Scientist: The target is small ribosomal subunit protein uS9: MDTINSIGRRKACTARVYFTKGNGKITVNGKEFKDYFPMVSIQGIILDPLKIAGAETTYDIKVTVSGGGFKGQSEAIRLAFARTLVKINEDNKKPLKEKKYLTRDSREVERKKFGKPKARKSFQFSKR

The starting binder is a nanobody: QVQLVESGGGMVQPGGSLRLSCAASGFLFSFLNMHWVRRAPGKGPEWVSTINSVGDPTYYADSVKGRFTISRDNAKNTLYLQMNSLKPEDTALYYCAKPRGSGGTSLDDIGYWGQGTQVTVSS

Modelled complex:
Amino acid sequence: MDTINSIGRRKACTARVYFTKGNGKITVNGKEFKDYFPMVSIQGIILDPLKIAGAETTYDIKVTVSGGGFKGQSEAIRLAFARTLVKINEDNKKPLKEKKYLTRDSREVERKKFGKPKARKSFQFSKR
Amino acid sequence: QVQLVESGGGMVQPGGSLRLSCAASGFLFSFLNMHWVRRAPGKGPEWVSTINSVGDPTYYADSVKGRFTISRDNAKNTLYLQMNSLKPEDTALYYCAKPRGSGGTSLDDIGYWGQGTQVTVSS
Repeated sequence: MDTINSIGRRKACTARVYFTKGNGKITVNGKEFKDYFPMVSIQGIILDPLKIAGAETTYDIKVTVSGGGFKGQSEAIRLAFARTLVKINEDNKKPLKEKKYLTRDSREVERKKFGKPKARKSFQFSKR
Repeated sequence: QVQLVESGGGMVQPGGSLRLSCAASGFLFSFLNMHWVRRAPGKGPEWVSTINSVGDPTYYADSVKGRFTISRDNAKNTLYLQMNSLKPEDTALYYCAKPRGSGGTSLDDIGYWGQGTQVTVSS
């Protein structure tokens, strides 16, 4: 097993990422990471899942990304990185979920309903 | 069902050598950095060595640098520690450790420990 991959989508952007064992080299659409994304704020968005997982120098990562602008692309890549890190080490799931890096859309992170009357829940409750 | 099983410990005279092994299962061993940690009698854990998922780079605590060599065989899911020129202060329970986040050389990055193998350096 030499490659683990995931897809991340954000608005019109689609990112495909391919993790292999390595030393932290990242390419995006064939270019070195910082050449493709020279803006430090964008770099920070993309790298944050790797920082949380302690994996900034652990993998070589190939990214293909299309659509939208650089911020949308960075968020698509961030989602794809987070998903892949969970595939590699399930211990990454909790901290990445707490940062909301495992959800594609902000509406998917709705707070749990509180104080809601149970009149609408007439069938069995599922366990969490 | 992460499992880390250390072996290869024992009693040895000062100046001797031992090779520790750690059999790993239940996770993607070849994709993670791996650590050796030790706990001497009456002391807390001490990070010893770390190896990148591909076998290079390697990192060592100053106390063992030049004497210990970490290595791995990803085909066998096995981590090794070659310990040469052993000293009485190397006496400890040695643990193989899986990273919490797959990087770093901090004890805070330890997500799972094996049961350990005892190394005793004494005449």

Where do they meet?

Colleague: Numbering each chain sequentially, without an antibody scheme, binder Phe31 in CDR1 rests among target Asp2, Ile4, Thr20, Lys21, Tyr59 and Ile88. CDR3 hydrogen-bonds to target Ala53, Gly54, Tyr59 and Asn89, and its Lys98 pairs with target Asp91. The structures are modeled, so every binding effect is a prediction rather than a measurement.

Scientist: Would the binder variant Leu28→Ile/Gly101→Phe/Tyr112→Lys bind weaker than the start, or stronger?

Colleague: Stronger, most likely, so it becomes the reference, the design that new replacements build on. In CDR1, residue 28 moves from target Ile88 to Ile4. In CDR3, Phe101 trades glycine's backbone hydrogen bond with target Gly54 for packing against Ala53, while Lys112 grazes target Glu90. Added hydrophobic contact may help, but this variant cannot separate the replacements.

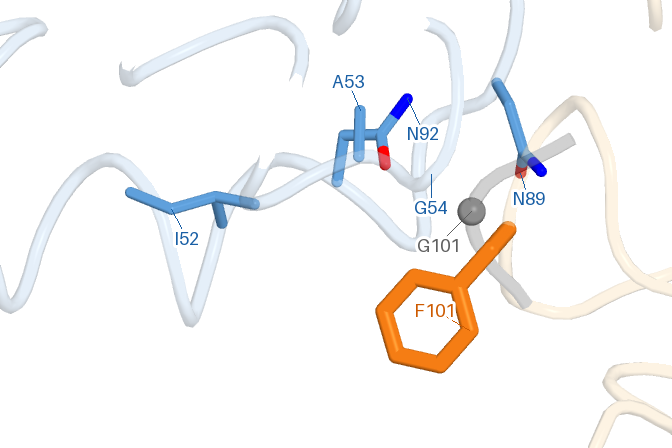
Gly101→Phe near target Ala53 and Gly54, with the old side chain gray, the new one orange and target residues blue. In every panel, a dashed line is a polar contact in that particular model; the text goes by what most predictions agree on, which may be fewer bonds.

Scientist: Does Gly103→Asp weaken binding?

Colleague: No, it is predicted to strengthen it, and we keep it. This CDR3 glycine only brushes target Gly54 and Thr58. With aspartate the pose shifts, and the residue lies against target Gly54 with a hydrogen bond between their backbones. The loop may simply be better seated.

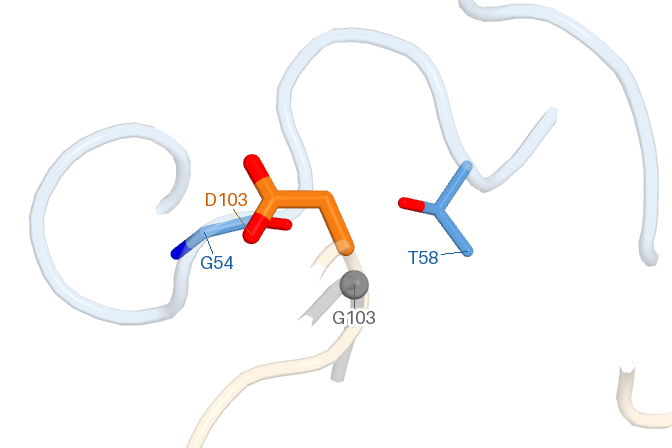
Gly103→Asp beside target Gly54 and Thr58.

Scientist: Does Val54→Ile/Ser102→Ala make a better or a worse binder?

Colleague: A better one, by prediction, and both replacements stay. In CDR2, residue 54 loses its contact with target Lys21. In CDR3, Ala102 keeps the backbone bond to target Ala53 and exchanges serine's hydrogen bond to Tyr59 for packing against it. A small nonpolar group may suit this niche, though the credit cannot be divided.

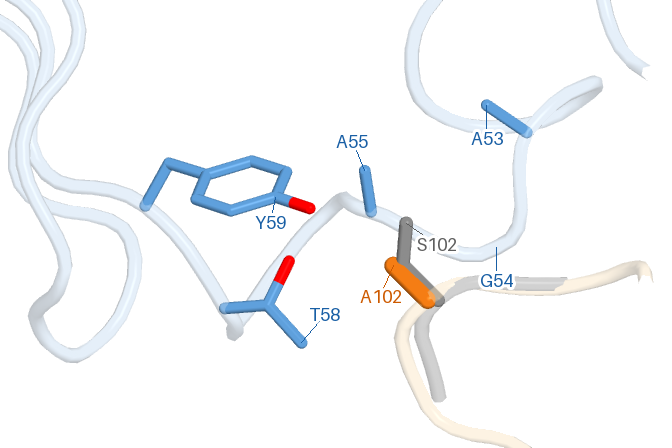
Ser102→Ala among target Ala53, Ala55, Thr58 and Tyr59.

Scientist: Would Phe29→Val bind weaker than the reference, or stronger?

Colleague: Stronger, in the prediction, so it is carried forward. Neither side chain at this CDR1 position holds the target, but the pose shifts. Binder Gln1 and Gly26 gain hydrogen bonds to target Glu90, and binder Val2 meets target Asp91, while binder Lys98 and Pro99 release target Asn89. The benefit seems indirect.

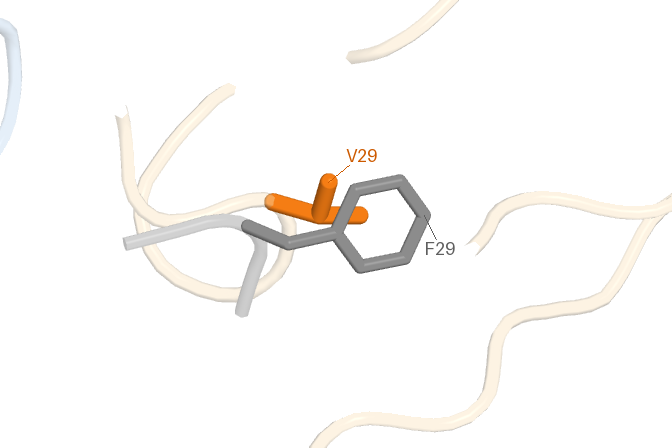
Phe29→Val, with no target residue close enough to draw.

Scientist: Does Pro57→Thr weaken binding?

Colleague: Yes, predicted binding falls sharply, so proline stays. Neither residue makes a lasting target contact from this CDR2 position, yet the new contacts with target Glu90 and Asp91 vanish and the older Asn89 bonds return. Proline's rigidity may support the favored pose.

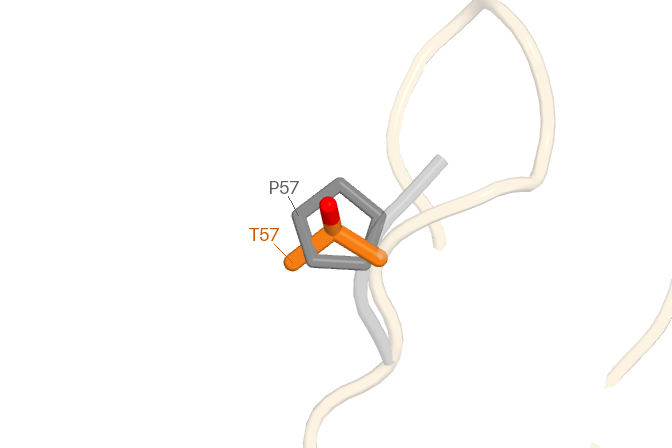
Pro57→Thr, with the old binder laid onto the new pose and no target residue nearby.

Scientist: Is the binder better or worse with Leu107→Thr?

Colleague: Neither; predicted binding stays comparable, and the reference keeps leucine. Both side chains at this CDR3 position stay clear of the target, which may explain the tolerance.

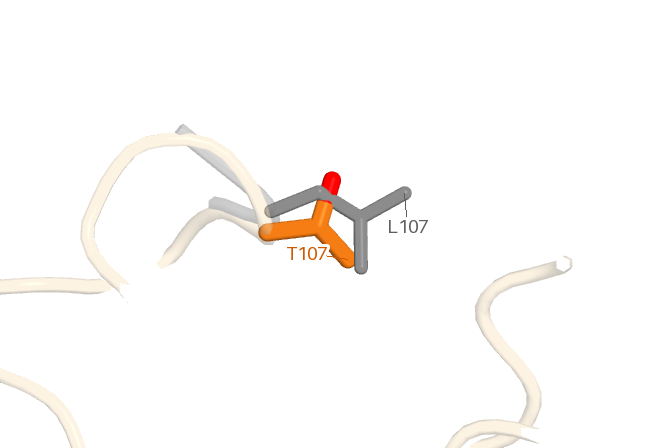
Leu107→Thr, with no target residue in drawing range.

Scientist: Would the Arg100→Lys variant bind weaker or stronger?

Colleague: Weaker is the expectation, so arginine remains. In CDR3 it hydrogen-bonds to the backbone of target Asp91, whereas lysine only skims Asn89. Binder Phe101 also loses contact with target Gly54. With charge conserved, arginine's reach and hydrogen-bonding geometry probably matter.

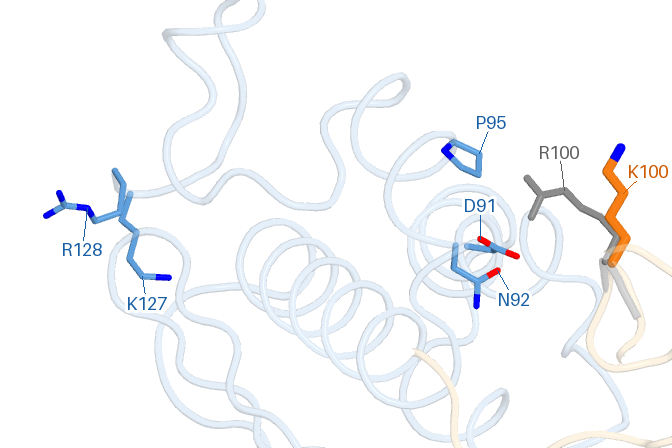
Arg100→Lys near target Asp91, Asn92 and Pro95.

Scientist: Does Asp103→Lys weaken binding?

Colleague: Yes, the predicted loss is large, and aspartate stays. Lysine loses the backbone bond to target Gly54 and hardly reaches it, while binder Gln1, Val2 and Gly26 let go of target Glu90 and Asp91. Since glycine also trails aspartate, a short acidic side chain may position this backbone best.

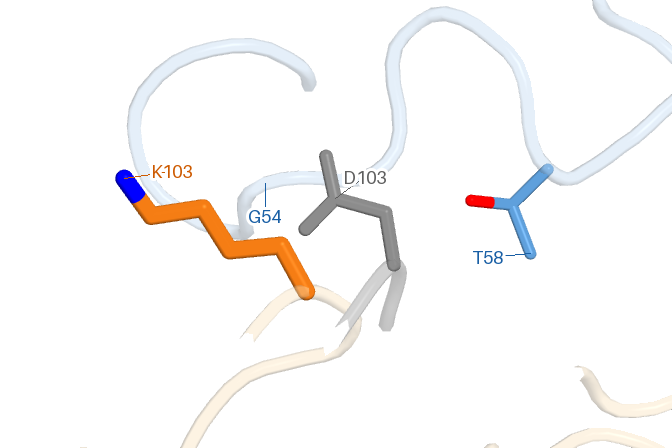
Asp103→Lys beside target Gly54 and Thr58.

Scientist: Does Asn52→Leu turn this into a better or a worse binder?

Colleague: A better binder, as modeled, and the new reference. Neither residue at this CDR2 position steadily engages the target, so the contacts do not explain the gain.

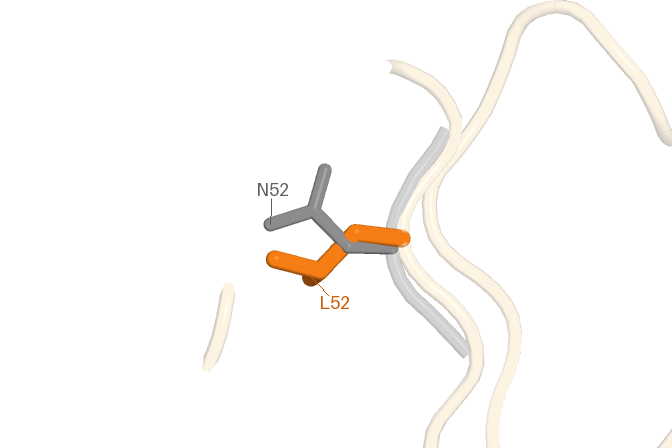
Asn52→Leu, with no target residue near enough to show.

Scientist: Would Ala102→Val bind weaker than that reference, or stronger?

Colleague: Much weaker, by prediction, so we retain alanine. Valine keeps the backbone bond to target Ala53 and still touches Ala55, Thr58 and Tyr59. Its neighbors suffer: binder Arg100 loses a hydrogen bond it now makes to target Asn92, and binder Phe101 leaves target Ala53. The branched side chain may crowd the niche and displace the loop.

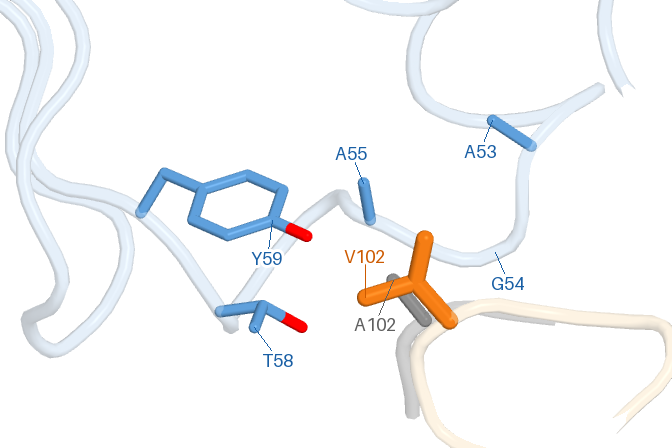
Ala102→Val among target Ala53, Ala55, Thr58 and Tyr59.

Scientist: Does Phe101→Gly/Gly104→Pro/Lys112→Tyr weaken binding?

Colleague: Yes, severely in the prediction, and none is kept. Within CDR3, Gly101 gives up the packing against target Ala53 and Gly54, Pro104 makes only glancing contacts, and Tyr112 loses the salt bridge that lysine now forms with target Asp91. Binder Phe31 also loses its hydrogen bond to target Tyr59. Any of these replacements could contribute.

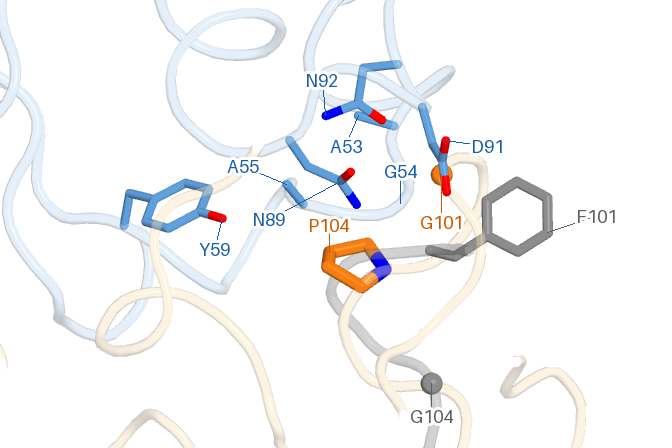
Phe101→Gly/Gly104→Pro near target Ala53, Gly54 and Tyr59, with the old binder laid onto the new pose.

Scientist: Does Gly26→Asn/Phe27→Tyr/Phe31→Ser give a better or a worse binder?

Colleague: A far worse one is predicted, so the reference stands. The pose shifts, though CDR1 residues 26 and 27 still meet target Glu90 and Asn89. Ser31 keeps the backbone bond to target Tyr59 but loses all the ring's packing. That is a plausible cause, although it is not isolated here.

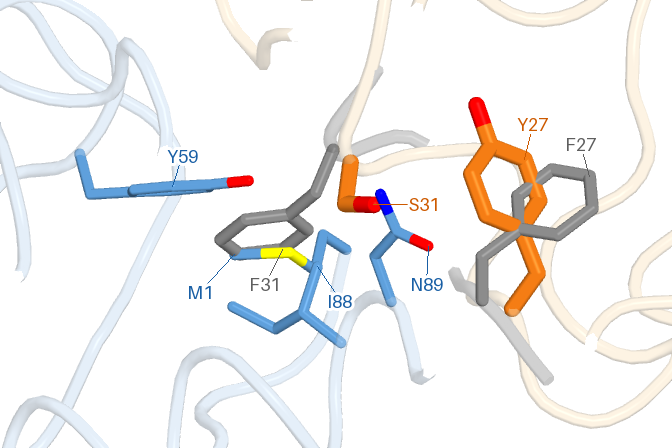
Phe27→Tyr/Phe31→Ser near target Tyr59, Ile88 and Asn89, with the old binder laid onto the new pose.

Scientist: Would Lys112→Tyr alone bind weaker or stronger?

Colleague: Weaker, as computed, so lysine stays. Neutral tyrosine only grazes target Asp91 and cannot replace the salt bridge. Binder Val2 also loses its packing there, and binder Arg100 its bond to target Asn92. This suggests that positive charge helps secure the acidic edge of the site.

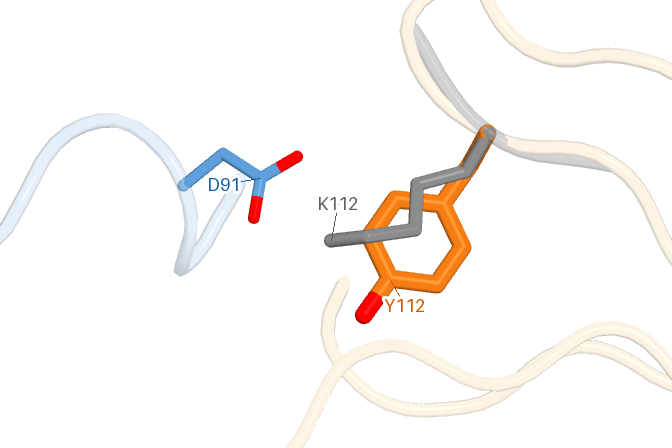
Lys112→Tyr beside target Asp91, with the old binder laid onto the new pose.

Scientist: Does Phe27→Tyr by itself weaken binding?

Colleague: Yes, it is expected to, and phenylalanine remains. Both rings lie against target Asn89, but binder Arg100 loses its bond to target Asn92. The hydroxyl gains no evident partner, and the local contacts do not explain the loss.

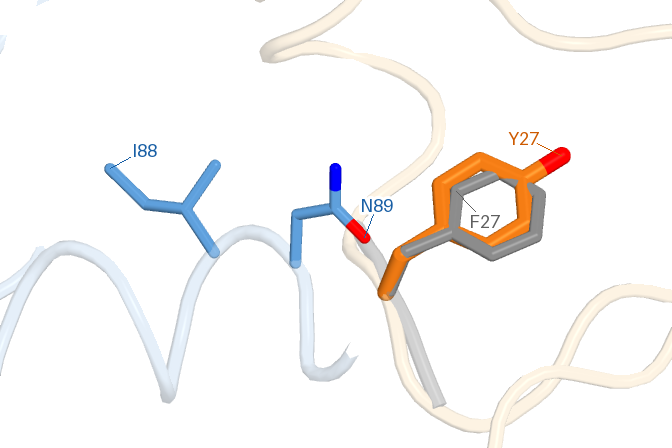
Phe27→Tyr beside target Ile88 and Asn89.

Scientist: Is the binder better or worse with Phe31→His?

Colleague: Worse, in the prediction, so it is dropped. Histidine still touches target Ile4, Lys21, Tyr59 and Ile88 and hydrogen-bonds to Tyr59, but loses Asp2 and Thr20. The pose shifts, and binder Ala102 parts from target Tyr59. A smaller, more polar ring probably fills this patch less well.

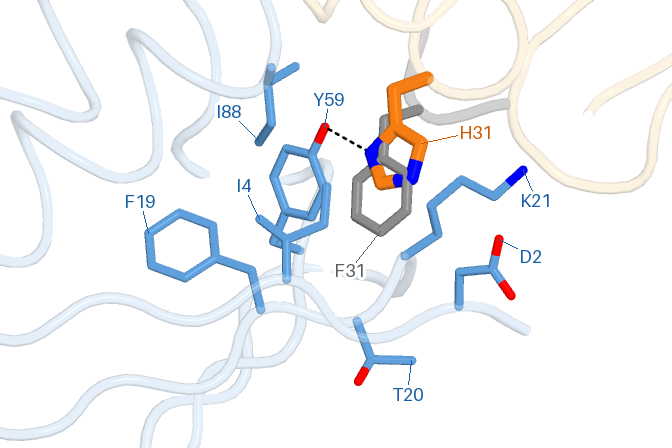
Phe31→His among target Asp2, Ile4, Thr20, Lys21, Tyr59 and Ile88.

Scientist: Which design is best overall?

Colleague: The one carrying Leu28→Ile/Phe29→Val/Asn52→Leu/Val54→Ile/Gly101→Phe/Ser102→Ala/Gly103→Asp/Tyr112→Lys. It is predicted to bind far better than the start, with a confidently modeled interface.

Its sequence is: QVQLVESGGGMVQPGGSLRLSCAASGFIVSFLNMHWVRRAPGKGPEWVSTILSIGDPTYYADSVKGRFTISRDNAKNTLYLQMNSLKPEDTALYYCAKPRFADGTSLDDIGKWGQGTQVTVSS

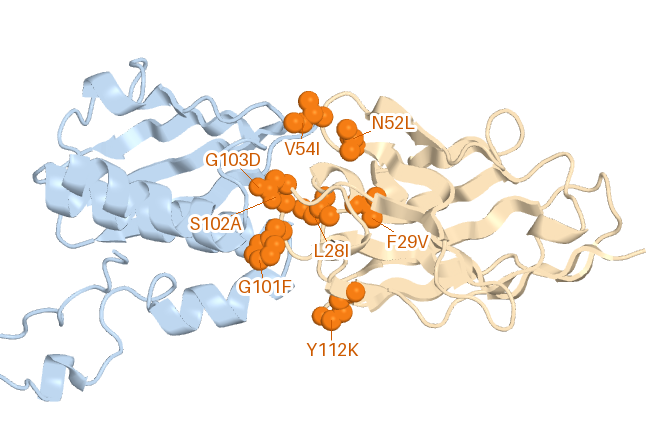
The final complex, with the target pale blue, the binder pale orange and side chains that differ from the start as orange spheres.

Scientist: What does this target want from a binder?

Colleague: In CDR1, the predictions favor a large nonpolar ring at 31 against target Ile4, Tyr59 and Ile88, with binder Ile28 alongside and Phe27 on target Asn89. In CDR3, they favor Phe101, a small nonpolar Ala102 and a short acidic Asp103, which together pack and form backbone bonds along target Ala53 and Gly54. Positive binder residues Lys98 and Lys112 pair with target Asp91, and binder Arg100 reaches target Asn92. Away from direct contact, binder Val29, Leu52 and Pro57 are preferred.

They argue most strongly against valine at binder position 102, lysine at 103 and threonine at 57. They also disfavor a smaller polar residue at 31, tyrosine at 112, and even the conservative Arg100→Lys and Phe27→Tyr.